# Editing an antibody against an MmcQ/YjbR family protein

The target is an MmcQ/YjbR family DNA-binding protein from Alphaproteobacteria.

Target sequence: MAVEIARVKALIATLPAVSSAPHFHRTAYRTPRKTFATLDEAGNDLNLMFDPDHRDFFCAQVPDAFSPVPGGWGRMGATRCDLAVVDEATLLSALTAAHRLAAPRTRRGPDRRA

Starting antibody Fv, with VH and VL each numbered sequentially: VH: QVQLQQPGTDLVKPGASVKLSCKASGYFDDLAFVHWVKQRPGQGLEWIGNINTLSGYVNQNEKFKNKATLTVDKSSSTAYMHLSSLTSEDSAVYYCAIVLLRGQYWGQGTTLTVSS VL: DIVMTQSQKFMSTSVGDRVSVTCKASQNVGYLFAWYQQKPGQSPKALIYSASRRYSGVPDRFTGSGSGTDFTLTISDVQSEDLTEYFCEQKYSLPNTFGGGTKLEIK

Computed backbone of the complex, before any changes:
């Protein structure tokens, strides 16, 4: 089951407070805090800015669709999603998770340690 | 935190089919996959497949493609495995396990006996 | 299918000892690897995910290490309840596959 680029964009549009900007041949999608996904329309893939736990979860549960990004980005959690393979509901779950990880955080007072 | 309930035993005849259930104590709405595992005495653990509890998407061991069918009913928080054309080789304990982001919980297993 | 080999089916140890259970994958599985404990008559219990990370509630004496093809579960300060069976699993490639198991026994 494949997800068309137009559907990927429509799914991202359901997420709150998202902005986009070109980044070389990819489009970067951001929350106010940071980038959560990059899309390669020509290459038909999506990179998700996961932490290592989410990377490992998606790669282990849906190994035909998700794989670590090569190199240091993958070691930090960045995960490739193959849009020719993934189903739309799984993709929405992955996008929602990445978006949540990138959401603004609430902090109280300066320098509070354990 | 998640408890999975499976029927303890089931006795069926060769050639029949059976639908094994795995009922979760919580919701299926989070990032969750239910896995099914077969264990025969002296043969260790064998992975049958998993199912995305939100979408119903199945990854399955090719060995079981014509034997097992995985489904999920979100409204009852229950995963199912349908086993068809049963033979004595299907006699085993069948576990379900739910895998969450940072948790993995197992049912107690259903002991299936296929006997004439 | 990726074959997971636990070369020792039985290992003898004593309470208080340090013991290491090994598992070898027939090809590189990276870090997508898990360890399980199974007591007689019970379902498996997940101990380690991602080769080295403990699930919540798993005692600190259980340590997973390795990557690629060679993996180790180390139990420091073995307790009597640890004298049971351990399985490895790769989650790198479909189908997931398990090792044949290693039973820890009292010396």
């Amino acid at each position: 089951m494949a997800v068309e680029i137009a559907r990927v964009k429509a799914l991202i549009a359901t997420l709150p407070a998202v902005s986009s900007a070109p980044h070389f041949h990819r489009t970067a999608y951001r929350t106010p805090r940071k980038t959560f996904a990059t899309l390669d329309e020509a290459g038909n893939d999506l990179n998700l800015m996961f932490d290592p736990d989410h990377r490992d979860f998606f790669c282990a549960q849906v190994p035909d669709a998700f794989s670590p990004v090569p190199g240091g980005w993958g070691r930090m959690g960045a995960t490739r999603c193959d849009l020719a393979v993934v189903d739309e509901a799984t993709l929405l779950s992955a996008l929602t998770a990445a978006h949540r990880l990138a959401a603004p955080r609430t902090r109280r007072g300066p320098d509070r340690r354990a | 935190q998640v408890q999975l309930q499976q029927p303890g035993t089931d006795l069926v005849k060769p050639g029949a089919s059976v639908k094994l259930s795995c009922k979760a104590s919580g919701y299926f709405d989070d990032l969750a996959f239910v896995h099914w595992v077969k264990q025969r005495p002296g043969q260790g653990l064998e992975w049958i497949g998993n199912i995305n509890t939100l979408s119903g998407y199945v990854n399955q061991n090719e060995k079981f493609k014509n034997k097992a069918t995985l489904t999920v009913d979100k409204s009852s928080s229950t995963a199912y495995m349908h086993l068809s054309s049963l033979t004595s080789e299907d006699s085993a304990v069948y576990y379900c396990a739910i895998v969450l982001l940072r948790g993995q919980y197992w049912g107690q297993g259903t002991t299936l006996t296929v006997s004439s | 299918d990726i074959v997971m080999t636990q070369s020792q089916k039985f290992m003898s140890t004593s309470v208080g000892d340090r013991v290491s259970v090994t598992c070898k994958a027939s090809q590189n599985v990276g870090y997508l690897f898990a360890w399980y404990q199974q007591k007689p008559g019970q379902s498996p219990k997940a101990l380690i995910y991602s080769a080295s990370r403990r699930y919540s509630g798993v005692p600190d004496r259980f340590t997973g290490s390795g990557s690629g093809t060679d993996f180790t579960l180390t139990i420091s300060d073995v307790q009597s309840e640890d004298l049971t069976e351990y399985f490895c699993e790769q989650k790198y490639s479909l189908p997931n596959t398990f090792g044949g198991g290693t039973k820890l026994e009292i010396k």

All structures and binding changes here come from computer prediction rather than laboratory measurement.

## Step 1

Q: The starting design is the first template. What do VH Leu31Ile, Phe33Val and Leu100Phe do to it? Leu31 rests on target Phe57, Phe58 and Ser93, Phe33 on target Phe57, Gln61 and Val62, and Leu100 grazes target Phe57.

A: They bring a large predicted loss and are dropped. The antibody cannot be placed reliably, but removing the VH Phe33 ring and reshaping Leu31 plausibly spoils the fit against a largely hydrophobic patch.

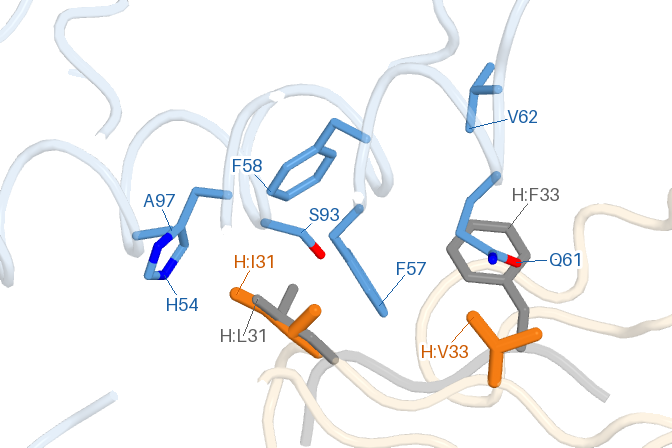
VH Leu31Ile and Phe33Val near target Phe57, Phe58 and Val62, with old side chains gray, new ones orange and target residues blue. Here and below, any dashes link polar atoms that lie close in one sampled model; some don't hold up in repeat predictions, and the text doesn't count them.

## Step 2

Q: How do VH Phe33Trp and VL Gly30Arg fare? Phe33 covers target Phe57, Gln61 and Val62, while Gly30 has no consistent contact.

A: The pair comes out behind in the prediction and is discarded. Trp33 adds target Phe58 and Thr90 to the old contacts, and Arg30 brushes target Pro68. The larger ring may crowd its site, though these contacts alone do not explain the loss.

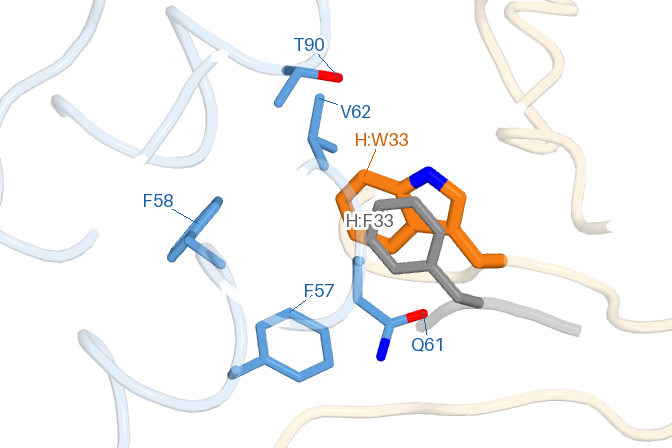
VH Phe33Trp with target Phe57, Phe58, Gln61, Val62 and Thr90.

## Step 3

Q: VH Tyr57 lies against target Asp87, and VL Leu94 against target Pro63. What follows from VH Tyr57Asn with VL Leu94Ile?

A: Predicted binding is about level, so the template stays. Asn57 still touches Asp87 and now hydrogen-bonds to it, perhaps making up for the lost ring. Ile94, similarly hydrophobic, keeps the Pro63 contact.

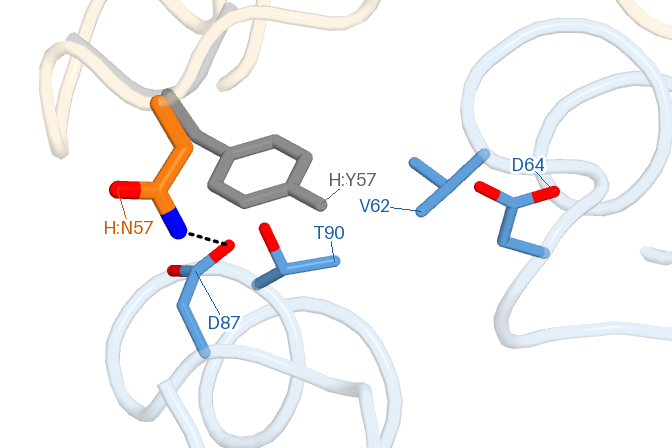
VH Tyr57Asn beside target Asp87 and Thr90.

## Step 4

Q: What is the effect of VH Leu101Trp and VL Leu94Trp? Leu101 sits against target Asp53, His54 and Phe57, and Leu94 against target Pro63.

A: The prediction hardly moves, and neither edit is kept. Trp101 retains His54 and Phe57 but loses Asp53, while Trp94 spreads across target Val62, Pro63 and Asp64. Both sites seem to have room for a large ring, with no net benefit.

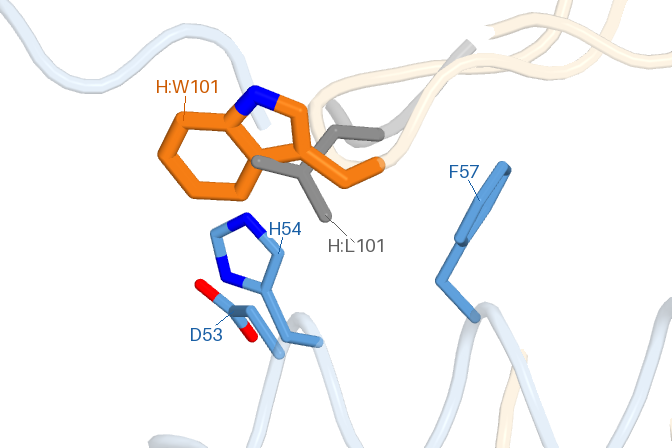
VH Leu101Trp with target Asp53, His54 and Phe57.

## Step 5

Q: What happens with VH Leu101Thr, VL Tyr31Asn and VL Ser50Arg? Leu101 contacts target Asp53, His54 and Phe57, Tyr31 has no stable partner, and Ser50 hydrogen-bonds to target Asp56.

A: The set is computed to be strongly unfavorable and is rejected. No dependable binding arrangement emerges. Threonine may cover too little of the target helix, or arginine may be too long for the space serine occupies.

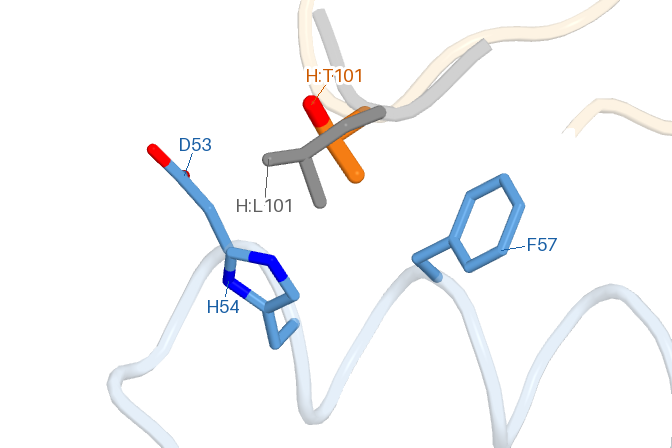
VH Leu101Thr near target Asp53, His54 and Phe57.

## Step 6

Q: VH Leu54 grazes target Ser93, VH Leu101 meets target Asp53, His54 and Phe57, and VL Ser50 bonds to target Asp56. Where do VH Leu54Glu, VH Leu101Tyr and VL Ser50Phe leave the design?

A: It falls far behind in the prediction, and the template stands. The complex is too uncertain to read contacts from. Since tryptophan is tolerated at VH 101, bulk there is an unlikely explanation. Phe50 cannot hydrogen-bond to Asp56, and Glu54 adds negative charge toward an already acidic surface.

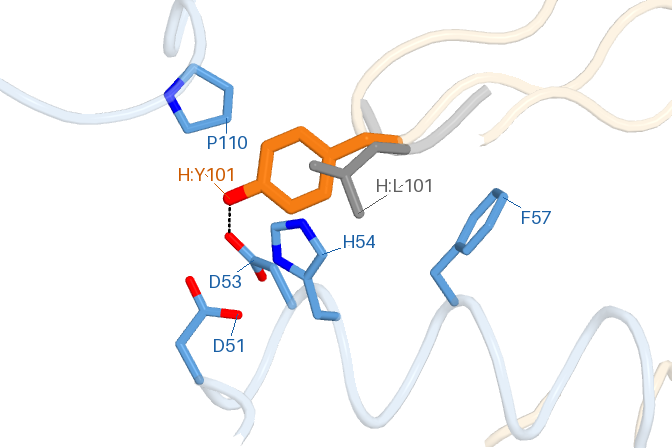
VH Leu101Tyr near target Asp53, His54 and Phe57.

## Step 7

Q: What comes of VH Ala32Tyr, Ser55Thr and Leu101Arg? Ala32 makes no regular contact, Ser55 skims target Asp87 and Ala89, and Leu101 lies on target Asp53, His54 and Phe57.

A: A large predicted loss rules them out, with no trustworthy placement of the antibody. Although Asp53 is nearby, charged arginine may be a poor cover for target Phe57. Tyr32 could also distort the loop carrying VH Leu31 and Phe33.

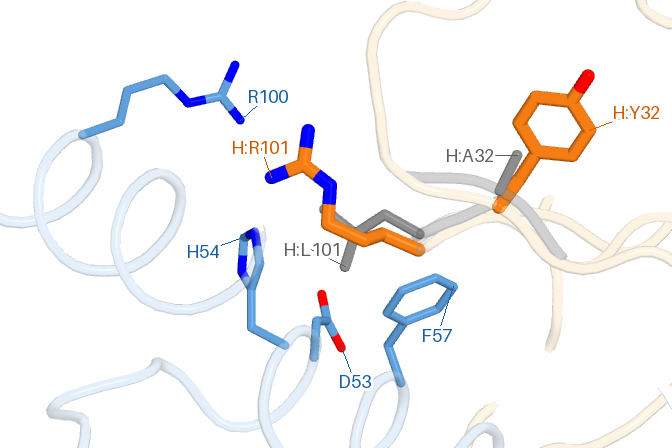
VH Leu101Arg and Ala32Tyr near target Asp53, His54 and Phe57.

## Step 8

Q: VL Tyr31 has no lasting target contact, and VL Tyr92 only brushes target Pro63. How do VL Tyr31Leu and Tyr92Arg compare?

A: Computed binding is essentially unchanged, and the template is retained. Leu31 finds no partner either, and Arg92 stays at the fringe of Pro63. Probably neither old nor new residues engage enough to matter.

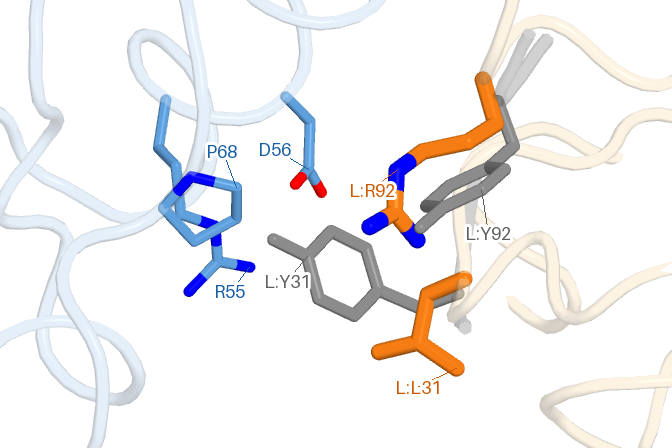
VL Tyr31Leu and Tyr92Arg, shown with target Arg55, Asp56 and Pro68.

## Step 9

Q: What do VH Val99Tyr and VL Ser50Tyr do? Val99 touches target Gln61, and Ser50 hydrogen-bonds to target Asp56.

A: They are computed to be unfavorable and are set aside. Tyr99 still touches Gln61, while Tyr50 lies against and hydrogen-bonds to target Arg55 and Asp56. However, VL Arg53 now sits close to target Arg55. Repulsion between these positive charges, or crowding by the rings, may outweigh the added contacts.

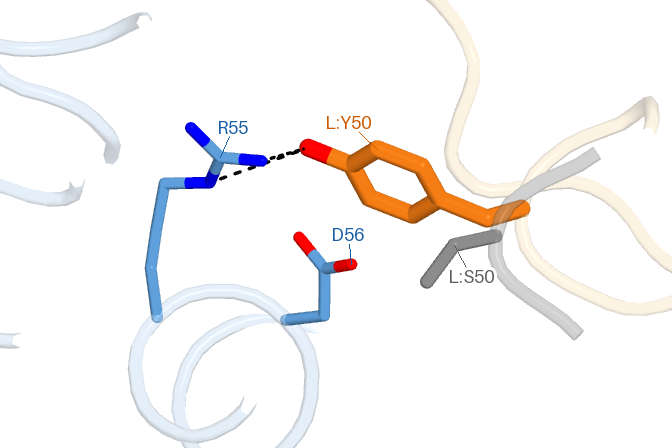
VL Ser50Tyr with target Arg55 and Asp56.

## Step 10

Q: VH Leu31 contacts target Phe57, Phe58 and Ser93, and VH Phe33 contacts target Phe57, Gln61 and Val62. What results from VH Leu31Asp and Phe33Arg?

A: The predicted loss is large, and both are dropped. No reliable complex is obtained. Burying charges against the target's phenylalanines would likely cost them their water without supplying an opposite charge in return.

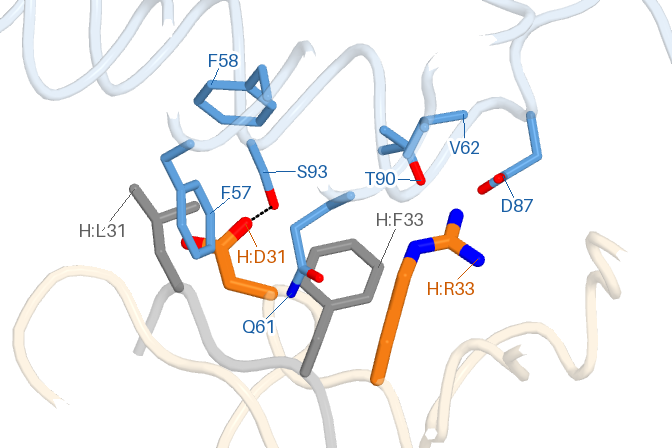
VH Leu31Asp and Phe33Arg near target Phe57, Phe58 and Val62.

## Step 11

Q: How does the design respond to VH Asn50Tyr and VL Leu94Ser? Asn50 hydrogen-bonds to the backbone of target Gln61, and Leu94 rests on target Pro63.

A: It comes out far behind in the prediction, so the template holds. Tyr50 keeps the backbone bond and also presses against Gln61, but Ser94 loses steady contact with the target. Uncovering Pro63, crowding Gln61 or both could be responsible.

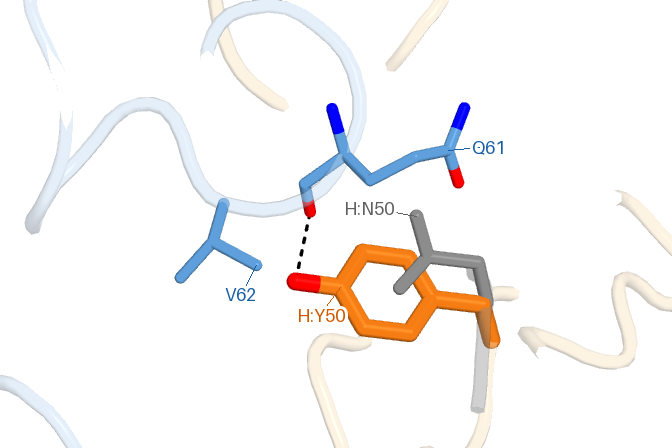
VH Asn50Tyr with target Gln61 and Val62.

## Step 12

Q: VH His35 hydrogen-bonds to target Gln61, and VL Ser50 to target Asp56. What is the result of VH His35Asn with VL Ser50Asn?

A: It is a predicted loss, and neither is adopted. Both bonds survive, VL Asn50 also leans on Asp56, and VH Asn50 gains a bond to Gln61. The contacts offer no clear explanation.

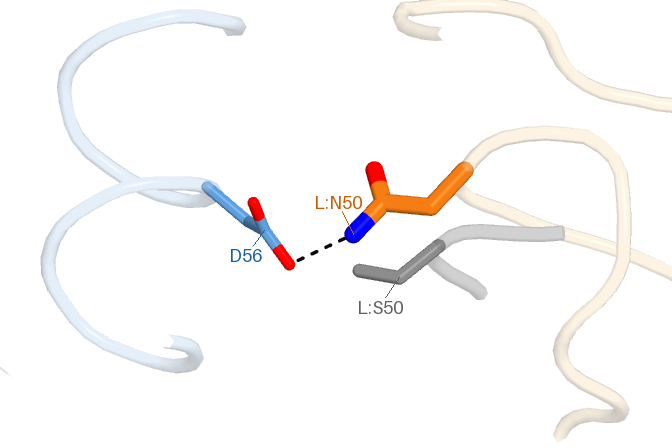
VL Ser50Asn beside target Asp56.

## Step 13

Q: What follows from VH Phe33Leu, Leu100Asp and Arg102Thr? Phe33 lies on target Phe57, Gln61 and Val62, Leu100 skims target Phe57, and Arg102 forms a salt bridge with target Asp53.

A: The combination is computed to be highly unfavorable and is discarded. Its placement is uncertain, but the edits remove a ring, give up a salt bridge and add negative charge near an acidic helix. Any of these could contribute.

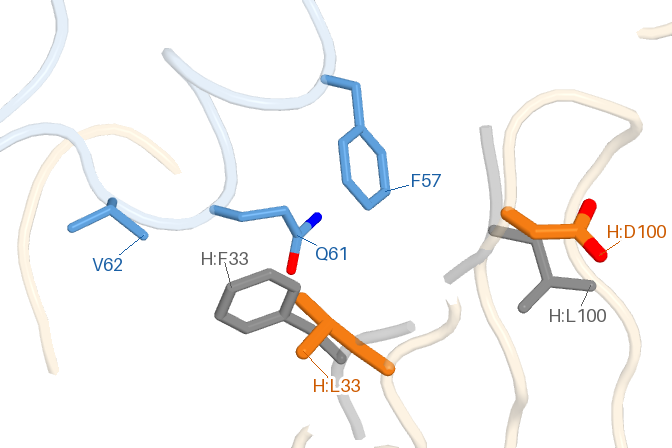
VH Phe33Leu and Leu100Asp near target Phe57, Gln61 and Val62.

## Step 14

Q: VH Tyr57 rests on target Asp87, VL Lys91 on target Ala60, and VL Tyr92 grazes target Pro63. How do VH Tyr57Phe, VL Lys91Leu and VL Tyr92Asn fare?

A: They come out ahead in the prediction, and all enter the template. VH Phe57 keeps Asp87 and reaches target Met1, while Leu91 and Asn92 retain the old contacts. Removing a charge beside nonpolar Ala60 may help, though no edit is tested alone.

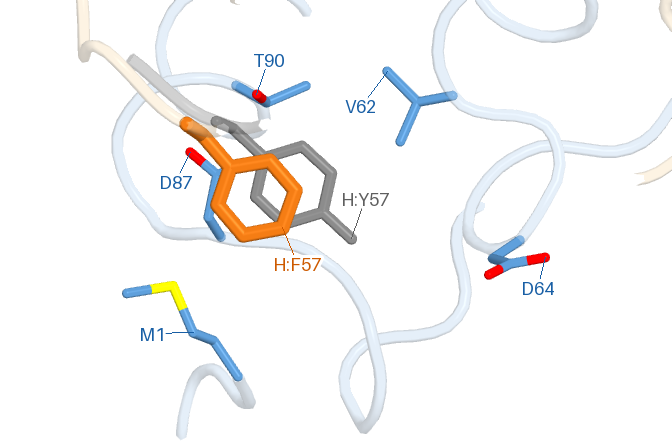
VH Tyr57Phe with target Met1, Asp87 and Thr90.

## Step 15

Q: What do VL Tyr31Asn and Leu91Gln do? Tyr31 lacks a steady partner, and Leu91 touches target Ala60.

A: The pair gives a predicted gain and is carried forward. Asn31 hydrogen-bonds to target Asp56, and Gln91 stays on Ala60. The new bond is a plausible reason, and VL 91 apparently need not be hydrophobic. The loss in step 5, which includes Tyr31Asn, therefore probably comes from its companion edits.

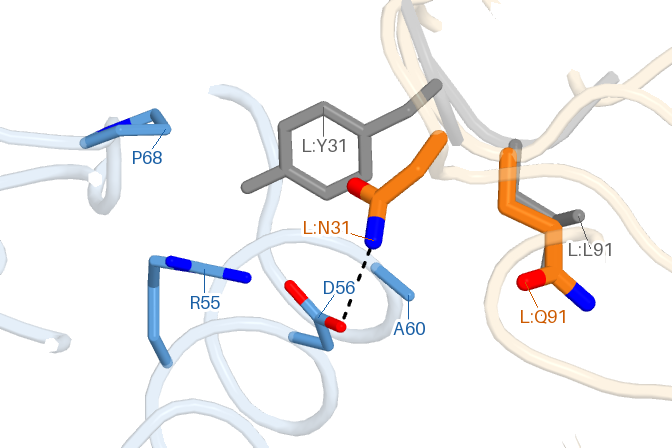
VL Leu91Gln and Tyr31Asn with target Asp56 and Ala60.

## Step 16

Q: VH Leu100 skims target Phe57, and VL Gly30 has no regular contact. What comes of VH Leu100Phe with VL Gly30Arg?

A: They are computed to be favorable and join the template. Phe100 still only skims Phe57, but Arg30 lies against target Pro68, and VH Arg102 now packs against target Asp53. Arginine's long chain may extend the interface while Phe100 adjusts its own loop. Both edits appear in losing sets in steps 1 and 2, which casts suspicion on the other edits there, notably at VH 33.

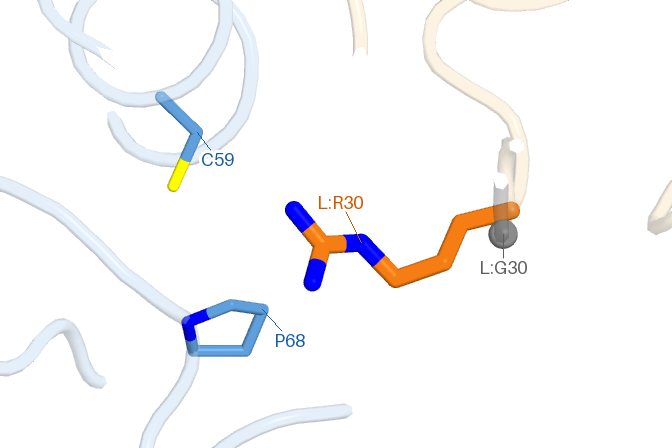
VL Gly30Arg with target Cys59 and Pro68.

## Step 17

Q: What is the effect of VH Asn52Phe, VL Asn92Tyr and VL Leu94Arg? Asn52 hydrogen-bonds to target Thr90, Asn92 brushes target Pro63, and Leu94 rests on that proline.

A: The prediction is roughly even, so the template stays. Phe52 trades the bond for packing on target Ala89, Thr90 and Ser93. Arg94 leaves Pro63 for a salt bridge with target Asp64, and Tyr92 remains peripheral. Elsewhere, VH Leu31 loses target Ser93 and VH Ser55 loses a hydrogen bond to target Asp87. These exchanges appear to cancel.

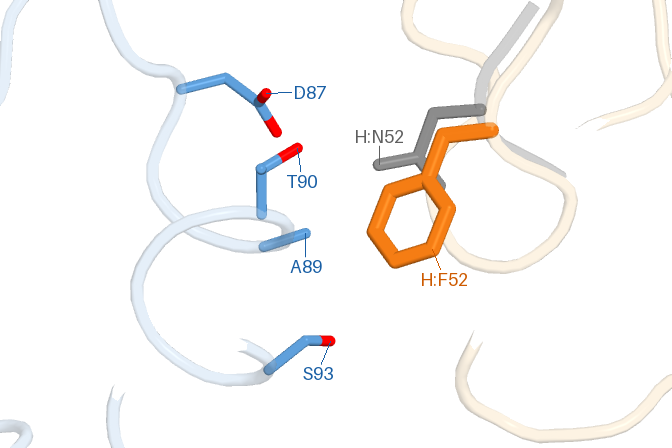
VH Asn52Phe with target Asp87, Ala89, Thr90 and Ser93.

## Step 18

Q: VH Leu31 contacts target Phe57, Phe58 and Ser93, VH Phe100 grazes target Phe57, and VL Asn92 grazes target Pro63. How do VH Leu31Tyr, VH Phe100Leu and VL Asn92Tyr compare?

A: They come out behind in the prediction and are not kept. Each position retains its partners, so the contacts do not reveal why. Tyr31 may fit less well than leucine, or reverting Phe100 may undo part of the previous gain.

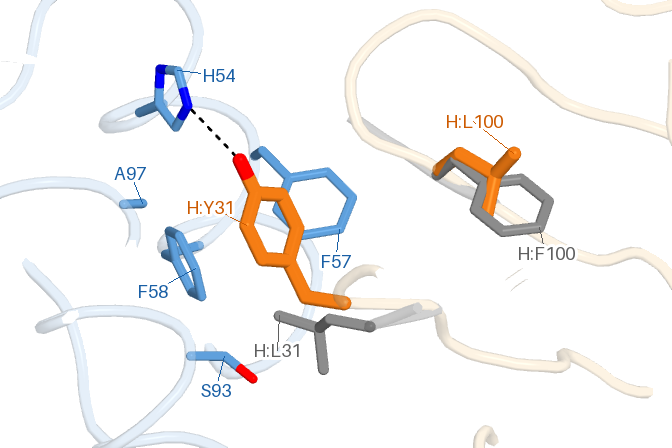
VH Leu31Tyr and Phe100Leu near target Phe57, Phe58 and Ser93.

## What this target wants from a binder

The best design is the template from step 16, with a confidently modelled interface and a large predicted gain over the start. It carries VH Tyr57Phe and Leu100Phe, plus VL Gly30Arg, Tyr31Asn, Lys91Gln and Tyr92Asn.

Its sequence is: VH: QVQLQQPGTDLVKPGASVKLSCKASGYFDDLAFVHWVKQRPGQGLEWIGNINTLSGFVNQNEKFKNKATLTVDKSSSTAYMHLSSLTSEDSAVYYCAIVFLRGQYWGQGTTLTVSS VL: DIVMTQSQKFMSTSVGDRVSVTCKASQNVRNLFAWYQQKPGQSPKALIYSASRRYSGVPDRFTGSGSGTDFTLTISDVQSEDLTEYFCEQQNSLPNTFGGGTKLEIK

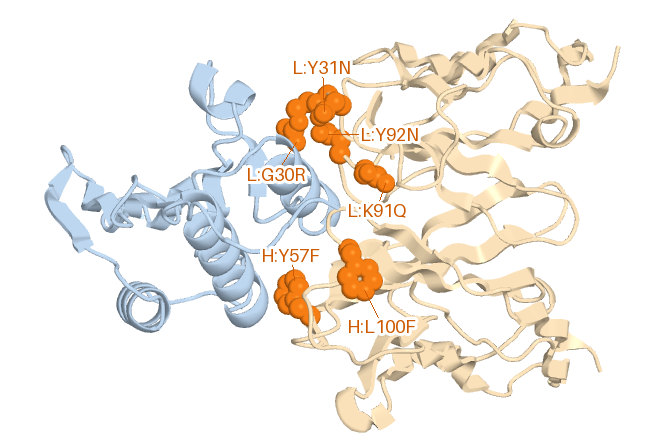
The final complex, with the target pale blue, the binder pale orange and side chains that differ from the start as orange spheres.

Because the edits come in groups, preferences at single positions are inferences. The predictions favor hydrophobic cover for the helix bearing target Phe57 and Phe58, supplied by VH Leu31, Phe33 and Leu101, with VL Leu32 on target Asp56 and Cys59. Every set altering VH 31 or 33 loses, whereas VH 101 tolerates tryptophan.

Around that patch, they favor compact hydrogen-bonding residues: VH His35, Asn50 and Asn59 for target Gln61, VL Asn31 and Ser50 for target Asp56, and VH Asn52 and Ser55 for target Thr90 and Asp87, respectively. Positive charge suits the acidic end of the helix, where VH Arg102 pairs with target Asp51 and Asp53, and VL Arg53 with Asp53.

Elsewhere, the predictions favor an uncharged VL 91 against target Ala60, a sizeable VL 94 near target Pro63, and the combination of VL Arg30 on target Pro68 with VH Phe100. They weigh against charges on the phenylalanine patch, replacing VL Ser50 with anything larger, giving up the Asp53 salt bridges, and bringing positive charge close to target Arg55.